Engineer: The surface this nanobody covers is a patch of strands, loops and a little helix on a putative glycoside hydrolase from Cellvibrionaceae. Numbering is sequential along each chain, with no antibody scheme.

Target: MKKSAFCHTRALIFCMVWAASASFAQSDEELNPNIFYLDQGHGVVPWELSLQFGQVLLENKTGATVKNSLVAKPAKRDKDGDAVRLTWNKKKVLNEWGDQNEAVSTLSLINKEGFIDLAEIRDQAALVIDLKVLERPNDHVTISLESNWDWKSRASIPLKNVLRKLPKKEWVSLPLPLQCFKGGDIDFTKLTSMMLLHTDGNLELEISGARLAAFPPEQVTCN

Starting nanobody: DVQLQESGGGLVQAGGSLRLSCAASGSTDFILVMGWWRQAPGKEREFVARILDPNHIKLADSVKGRFTISIDSAENTLALQMNRLKPEDTAVYYCFARNRGSYWGQGTQVTVSS

Analyst: All structures and binding effects here are computed predictions, not measurements. Each variant is built on and compared with the template, the best design so far.

Engineer: I'm tempted to drop V33I/P54V. Would that mean missing a better binder?

Analyst: No, predicted binding is about the same. In CDR1, Val33 rests against target Val104, whereas isoleucine only grazes it and Asn101. In CDR2, Val54 settles against target Gly183, which proline merely brushes. These small changes may offset each other.

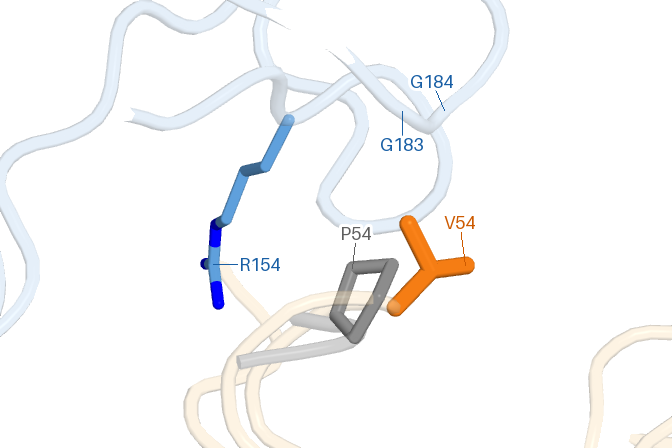
P54V near target Arg154, Gly183 and Gly184, with the old side chain gray, the new orange and target residues blue. Throughout, dashed lines are the polar contacts of just the one model drawn; the description keeps to bonds found in a majority of the models.

Engineer: If N55M/H56F were adopted, would it be worth keeping?

Analyst: Yes, predicted binding improves, making this the template. In CDR2, Met55 replaces asparagine's glancing contacts with packing against target Ser156, Pro158 and Lys182, plus a backbone hydrogen bond to His140. Phe56 loses histidine's hydrogen bond to target Thr142 but reaches Thr199 and Asp200. Broader packing by either may explain the gain.

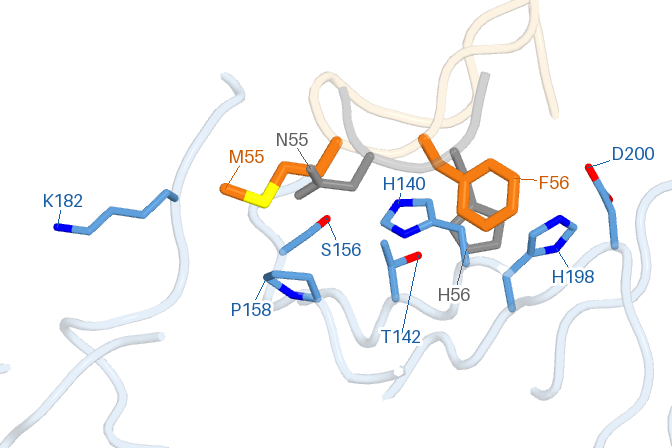
N55M/H56F beside target His140, Thr142, Pro158, Lys182 and Asp200.

Engineer: What's the binding verdict on R50H/D53Y?

Analyst: Unfavorable: much weaker predicted binding, with no reliable placement of the nanobody. In the template's CDR2, Arg50 forms salt bridges with target Glu102 and Asp200, while Asp53 hydrogen-bonds to target Ser144 and Ser156. Disrupting either set could be responsible.

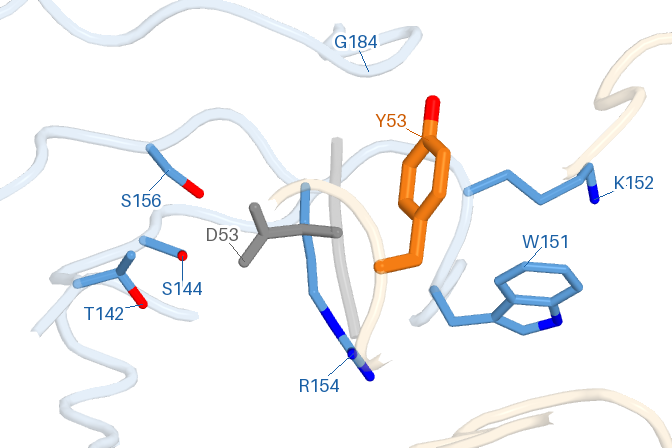
D53Y near target Ser144, Trp151, Arg154 and Ser156.

Engineer: Is I51V likely to strengthen binding?

Analyst: No, it is predicted to weaken it greatly. Both side chains at this CDR2 position touch target Trp151. Elsewhere, binder Asp29 loses target Trp149 and binder Leu52 gains target Phe53. The contacts don't explain so large a decline.

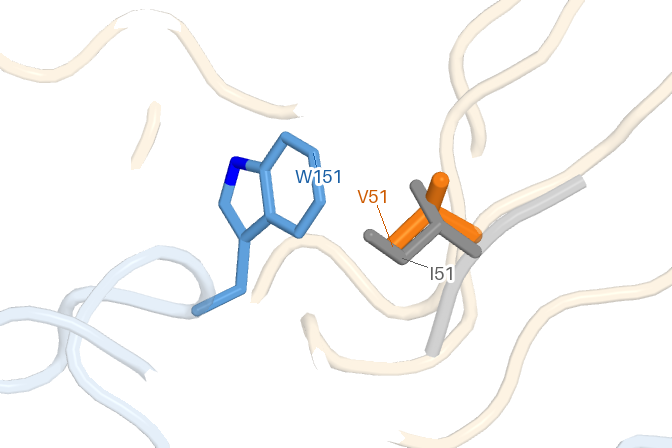
I51V beside target Trp151.

Engineer: Would dropping M34F/D53Q mean missing a better binder?

Analyst: No, drop it; predicted binding falls sharply, and the bound arrangement is uncertain. CDR1's Met34 normally lies against target Trp151, and binder Asp53 bonds to the target serines. Either larger replacement might crowd its site.

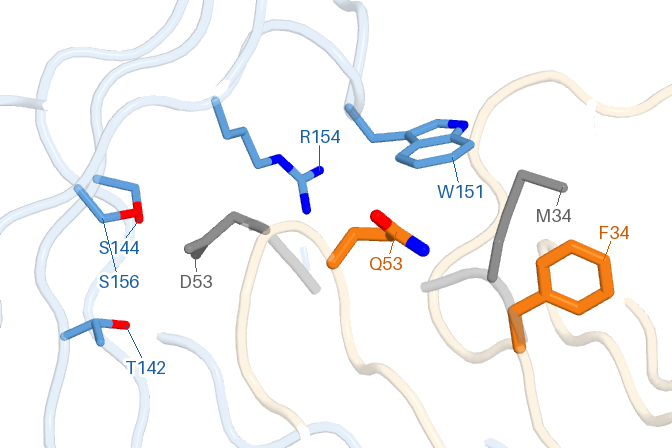
M34F/D53Q near target Ser144, Trp151 and Ser156.

Engineer: Would L32M be worth keeping for binding purposes?

Analyst: Yes, modelled binding improves, and it joins the template. This CDR1 residue keeps its contacts with target Gln52 and Phe53 and its backbone bond to Arg154, but leaves Val104. Binder Arg100 gains target Gln55, while binder Ile51 loses target Trp151. Flexible, unbranched methionine may fit more comfortably.

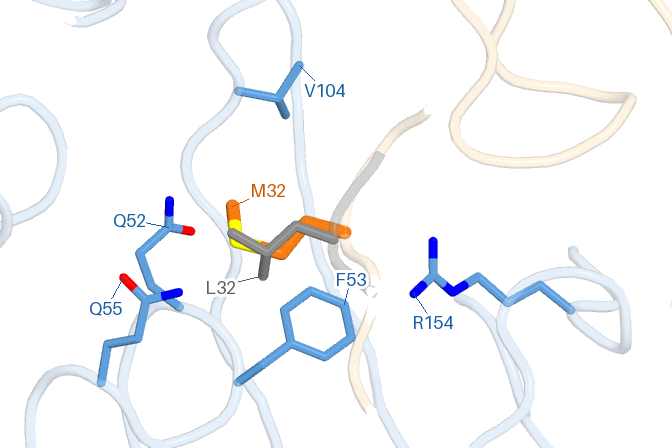
L32M among target Gln52, Phe53, Gln55, Val104 and Arg154.

Engineer: What's the verdict on F56W/R98K?

Analyst: Unfavorable: computed binding is far weaker. Binder Trp56 gains target Val141 and a hydrogen bond to Asp200, but loses Val104 and Thr199. In CDR3, Lys98 loses arginine's faint contact with target Glu102. The bulkier ring may fit poorly, though either substitution could be responsible.

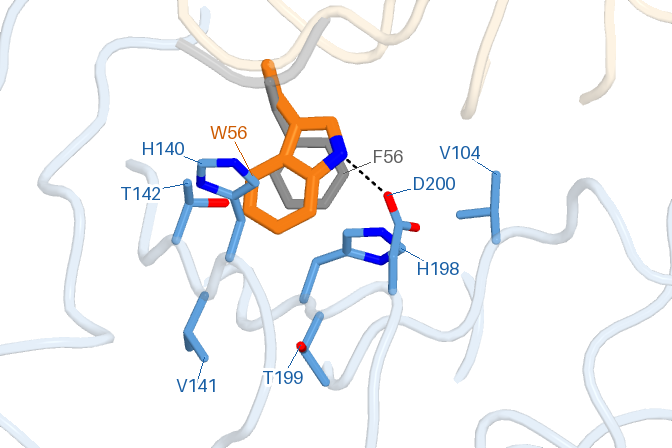
F56W beside target His140, Val141, His198 and Asp200.

Engineer: Is R98Y likely to strengthen binding?

Analyst: No, the prediction is neutral, so the template keeps Arg98. Tyrosine lies against target Asn101, Glu102 and Val104, where arginine only skims Glu102. More contact brings no evident benefit here.

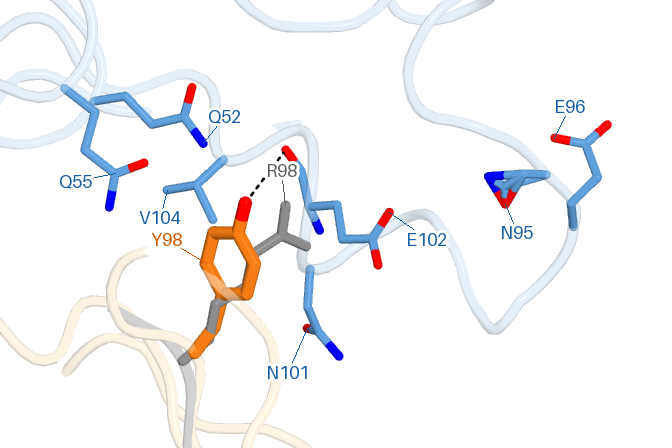
R98Y near target Asn101, Glu102 and Val104.

Engineer: If I drop D53Y alone, am I missing a better binder?

Analyst: No, predicted binding declines steeply. Tyrosine reaches target Trp151, Lys152 and Gly184 but gives up aspartate's hydrogen bond to Ser156. It gains a backbone bond to target Arg154, while binder Met32 and Leu52 lose theirs. The ring seems too large for this polar site.

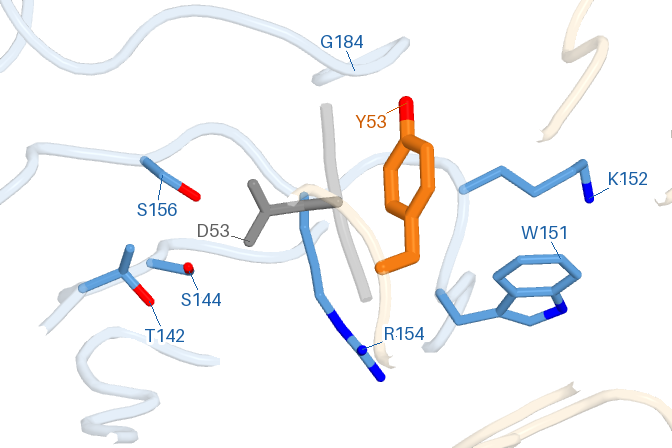
D53Y among target Trp151, Lys152, Arg154, Ser156 and Gly184.

Engineer: If M32L/F56H were adopted, would it be worth keeping?

Analyst: No, predicted binding is much weaker. Binder Leu32 regains target Val104, while binder His56 recovers its bond to target Thr142 but loses Val104, Thr199 and Asp200. These reversions leave only N55M, which apparently cannot sustain the gains alone.

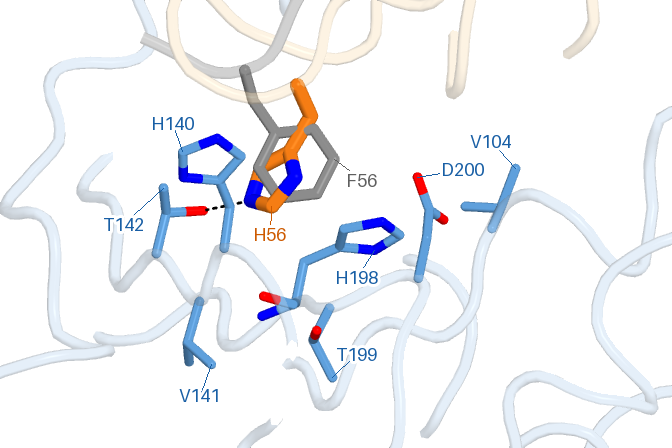
F56H beside target Thr142, His198, Thr199 and Asp200.

Engineer: What's the binding verdict on D53G?

Analyst: Unfavorable: a large predicted loss. Lacking a side chain, glycine forfeits the hydrogen bond to target Ser156 and only brushes Trp151 and Arg154. It may also loosen CDR2.

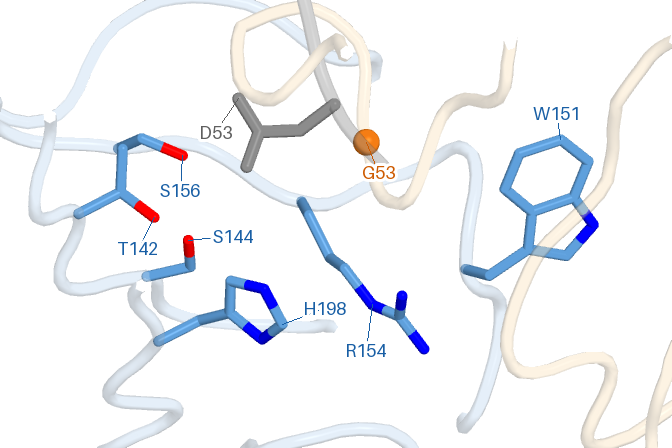
D53G near target Trp151, Arg154 and Ser156.

Engineer: Is L52I likely to strengthen binding?

Analyst: Yes, that is the prediction, and it enters the template. Isoleucine keeps the contact with target His198 and the backbone bond to Arg154, but leaves Val104. Binder Asp53 gains a hydrogen bond to target Thr142, and binder Met32 reaches target Gln55. Branching nearer the backbone may position CDR2 better.

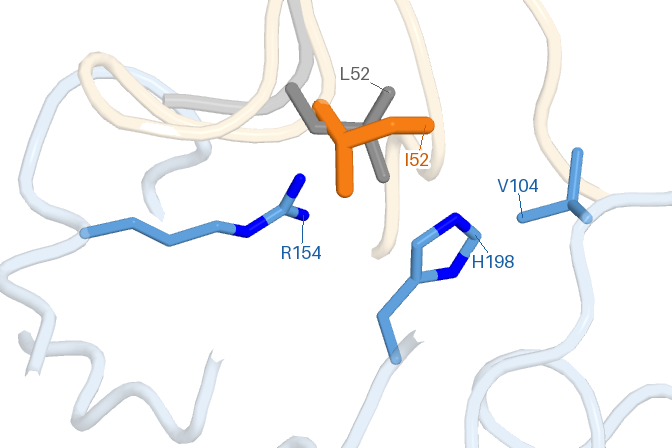
L52I beside target Val104, Arg154 and His198.

Engineer: I'm tempted to drop D53N/F56Y. Would I miss a better binder?

Analyst: Yes, keep it; it is predicted to bind better and becomes the template. Binder Asn53 retains aspartate's hydrogen bonds to target Thr142, Ser144 and Ser156, suggesting the charge is dispensable. Binder Tyr56 preserves phenylalanine's packing, adds target Val141, and bonds to the backbones of His140 and Asp200, presumably through its hydroxyl. Neither substitution can be credited separately.

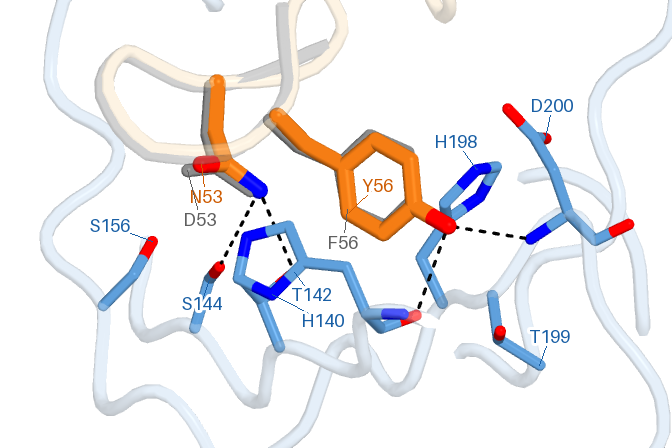
D53N/F56Y among target His140, Thr142, Ser144, Ser156 and Asp200.

Engineer: Would R50V/R98N be worth adopting?

Analyst: No, modelled binding declines sharply and the nanobody shifts. Binder Val50 loses arginine's salt bridge to target Asp200 and its bond to the Asn101 backbone. Binder Asn98 trades a salt bridge to target Glu96 for faint contacts with Glu102 and Val104. Removing positive charge beside these acids is a plausible cause.

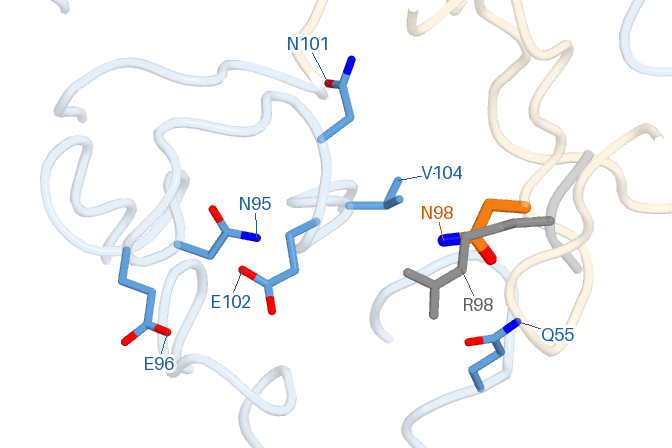
R98N near target Glu96, Glu102 and Val104.

Engineer: What's the verdict on D29L/I31D?

Analyst: Unfavorable: far weaker predicted binding, without a dependable bound structure. In the template's CDR1, Asp29 touches target Trp149, while Ile31 lies against target Trp151 and bonds through its backbone to Arg154. Putting a charge against Trp151 may be costly, though D29L could contribute.

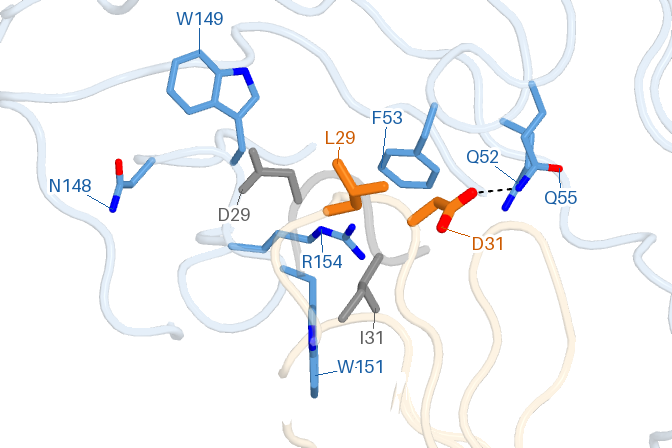
D29L/I31D near target Trp149, Trp151 and Arg154.

Engineer: Is R50T likely to strengthen binding?

Analyst: No, it is expected to weaken it. The short, neutral threonine only grazes target Gln100, losing arginine's links to Asp200 and Asn101. Binder Lys58 and Arg98 respectively pick up those partners, perhaps cushioning the loss.

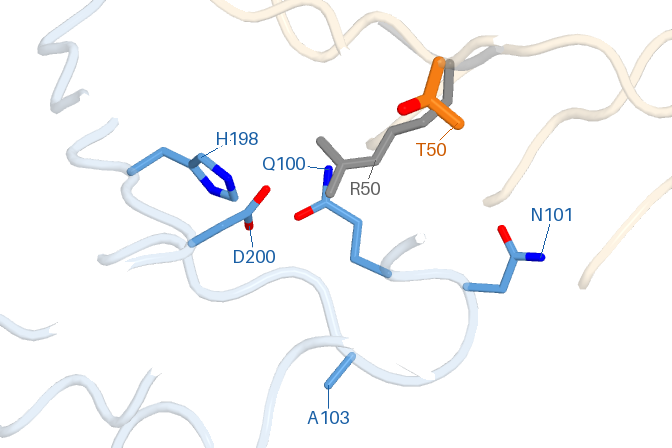
R50T near target Gln100, Asn101 and Asp200.

Engineer: Would dropping N53Q mean missing a better binder?

Analyst: No, predicted binding falls greatly. Glutamine loses the bonds to target Thr142, Ser144 and Ser156 and finds no lasting partner. The nanobody shifts, and its Met55 and Tyr56 lose their bonds to target His140. One extra methylene apparently spoils the geometry.

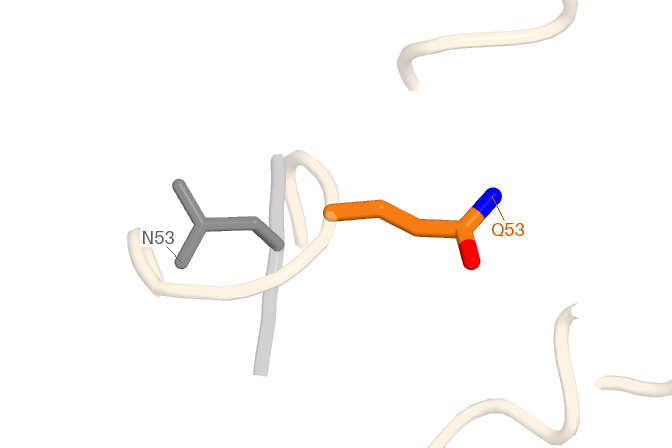
N53Q, with the old binder laid onto the new pose.

Engineer: Which design is best overall?

Analyst: The one carrying L32M/L52I/D53N/N55M/H56Y. It is predicted to bind far better than the starting nanobody, with a confidently modelled interface.

Its sequence: DVQLQESGGGLVQAGGSLRLSCAASGSTDFIMVMGWWRQAPGKEREFVARIINPMYIKLADSVKGRFTISIDSAENTLALQMNRLKPEDTAVYYCFARNRGSYWGQGTQVTVSS

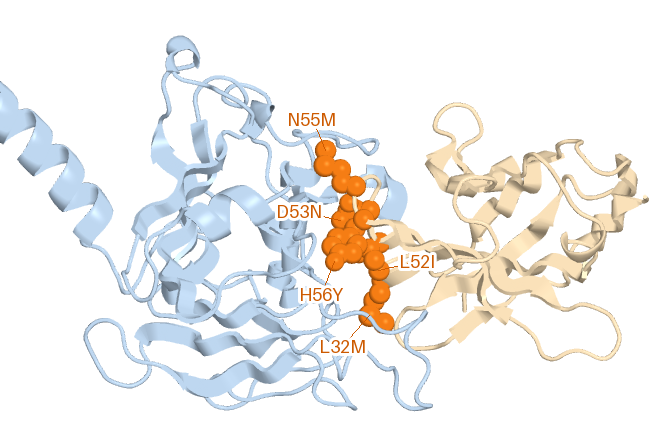
The final complex, with the target pale blue, the binder pale orange and side chains differing from the start as orange spheres.

Engineer: What does this target want from a binder?

Analyst: The predictions favor a closely fitted CDR2. Position 53 suits a short hydrogen-bonding residue, asparagine or aspartate, facing target Thr142, Ser144 and Ser156. Binder Arg50 supplies a long, positive side chain for target Asp200. Binder Ile52 and Tyr56 cover target His198, with the tyrosine also bonding to nearby backbone, and binder Met55 lies against target Ser156 and Lys182.

In CDR1, they favor Met32 against target Phe53, and probably hydrophobic residues at 31 and 34 against target Trp151, although those two change only in paired variants. Both loops hold target Arg154 through backbone bonds.

They disfavor lengthening or removing the side chain at binder position 53, shortening Ile51 to valine, and replacing Arg50 with a short, neutral residue.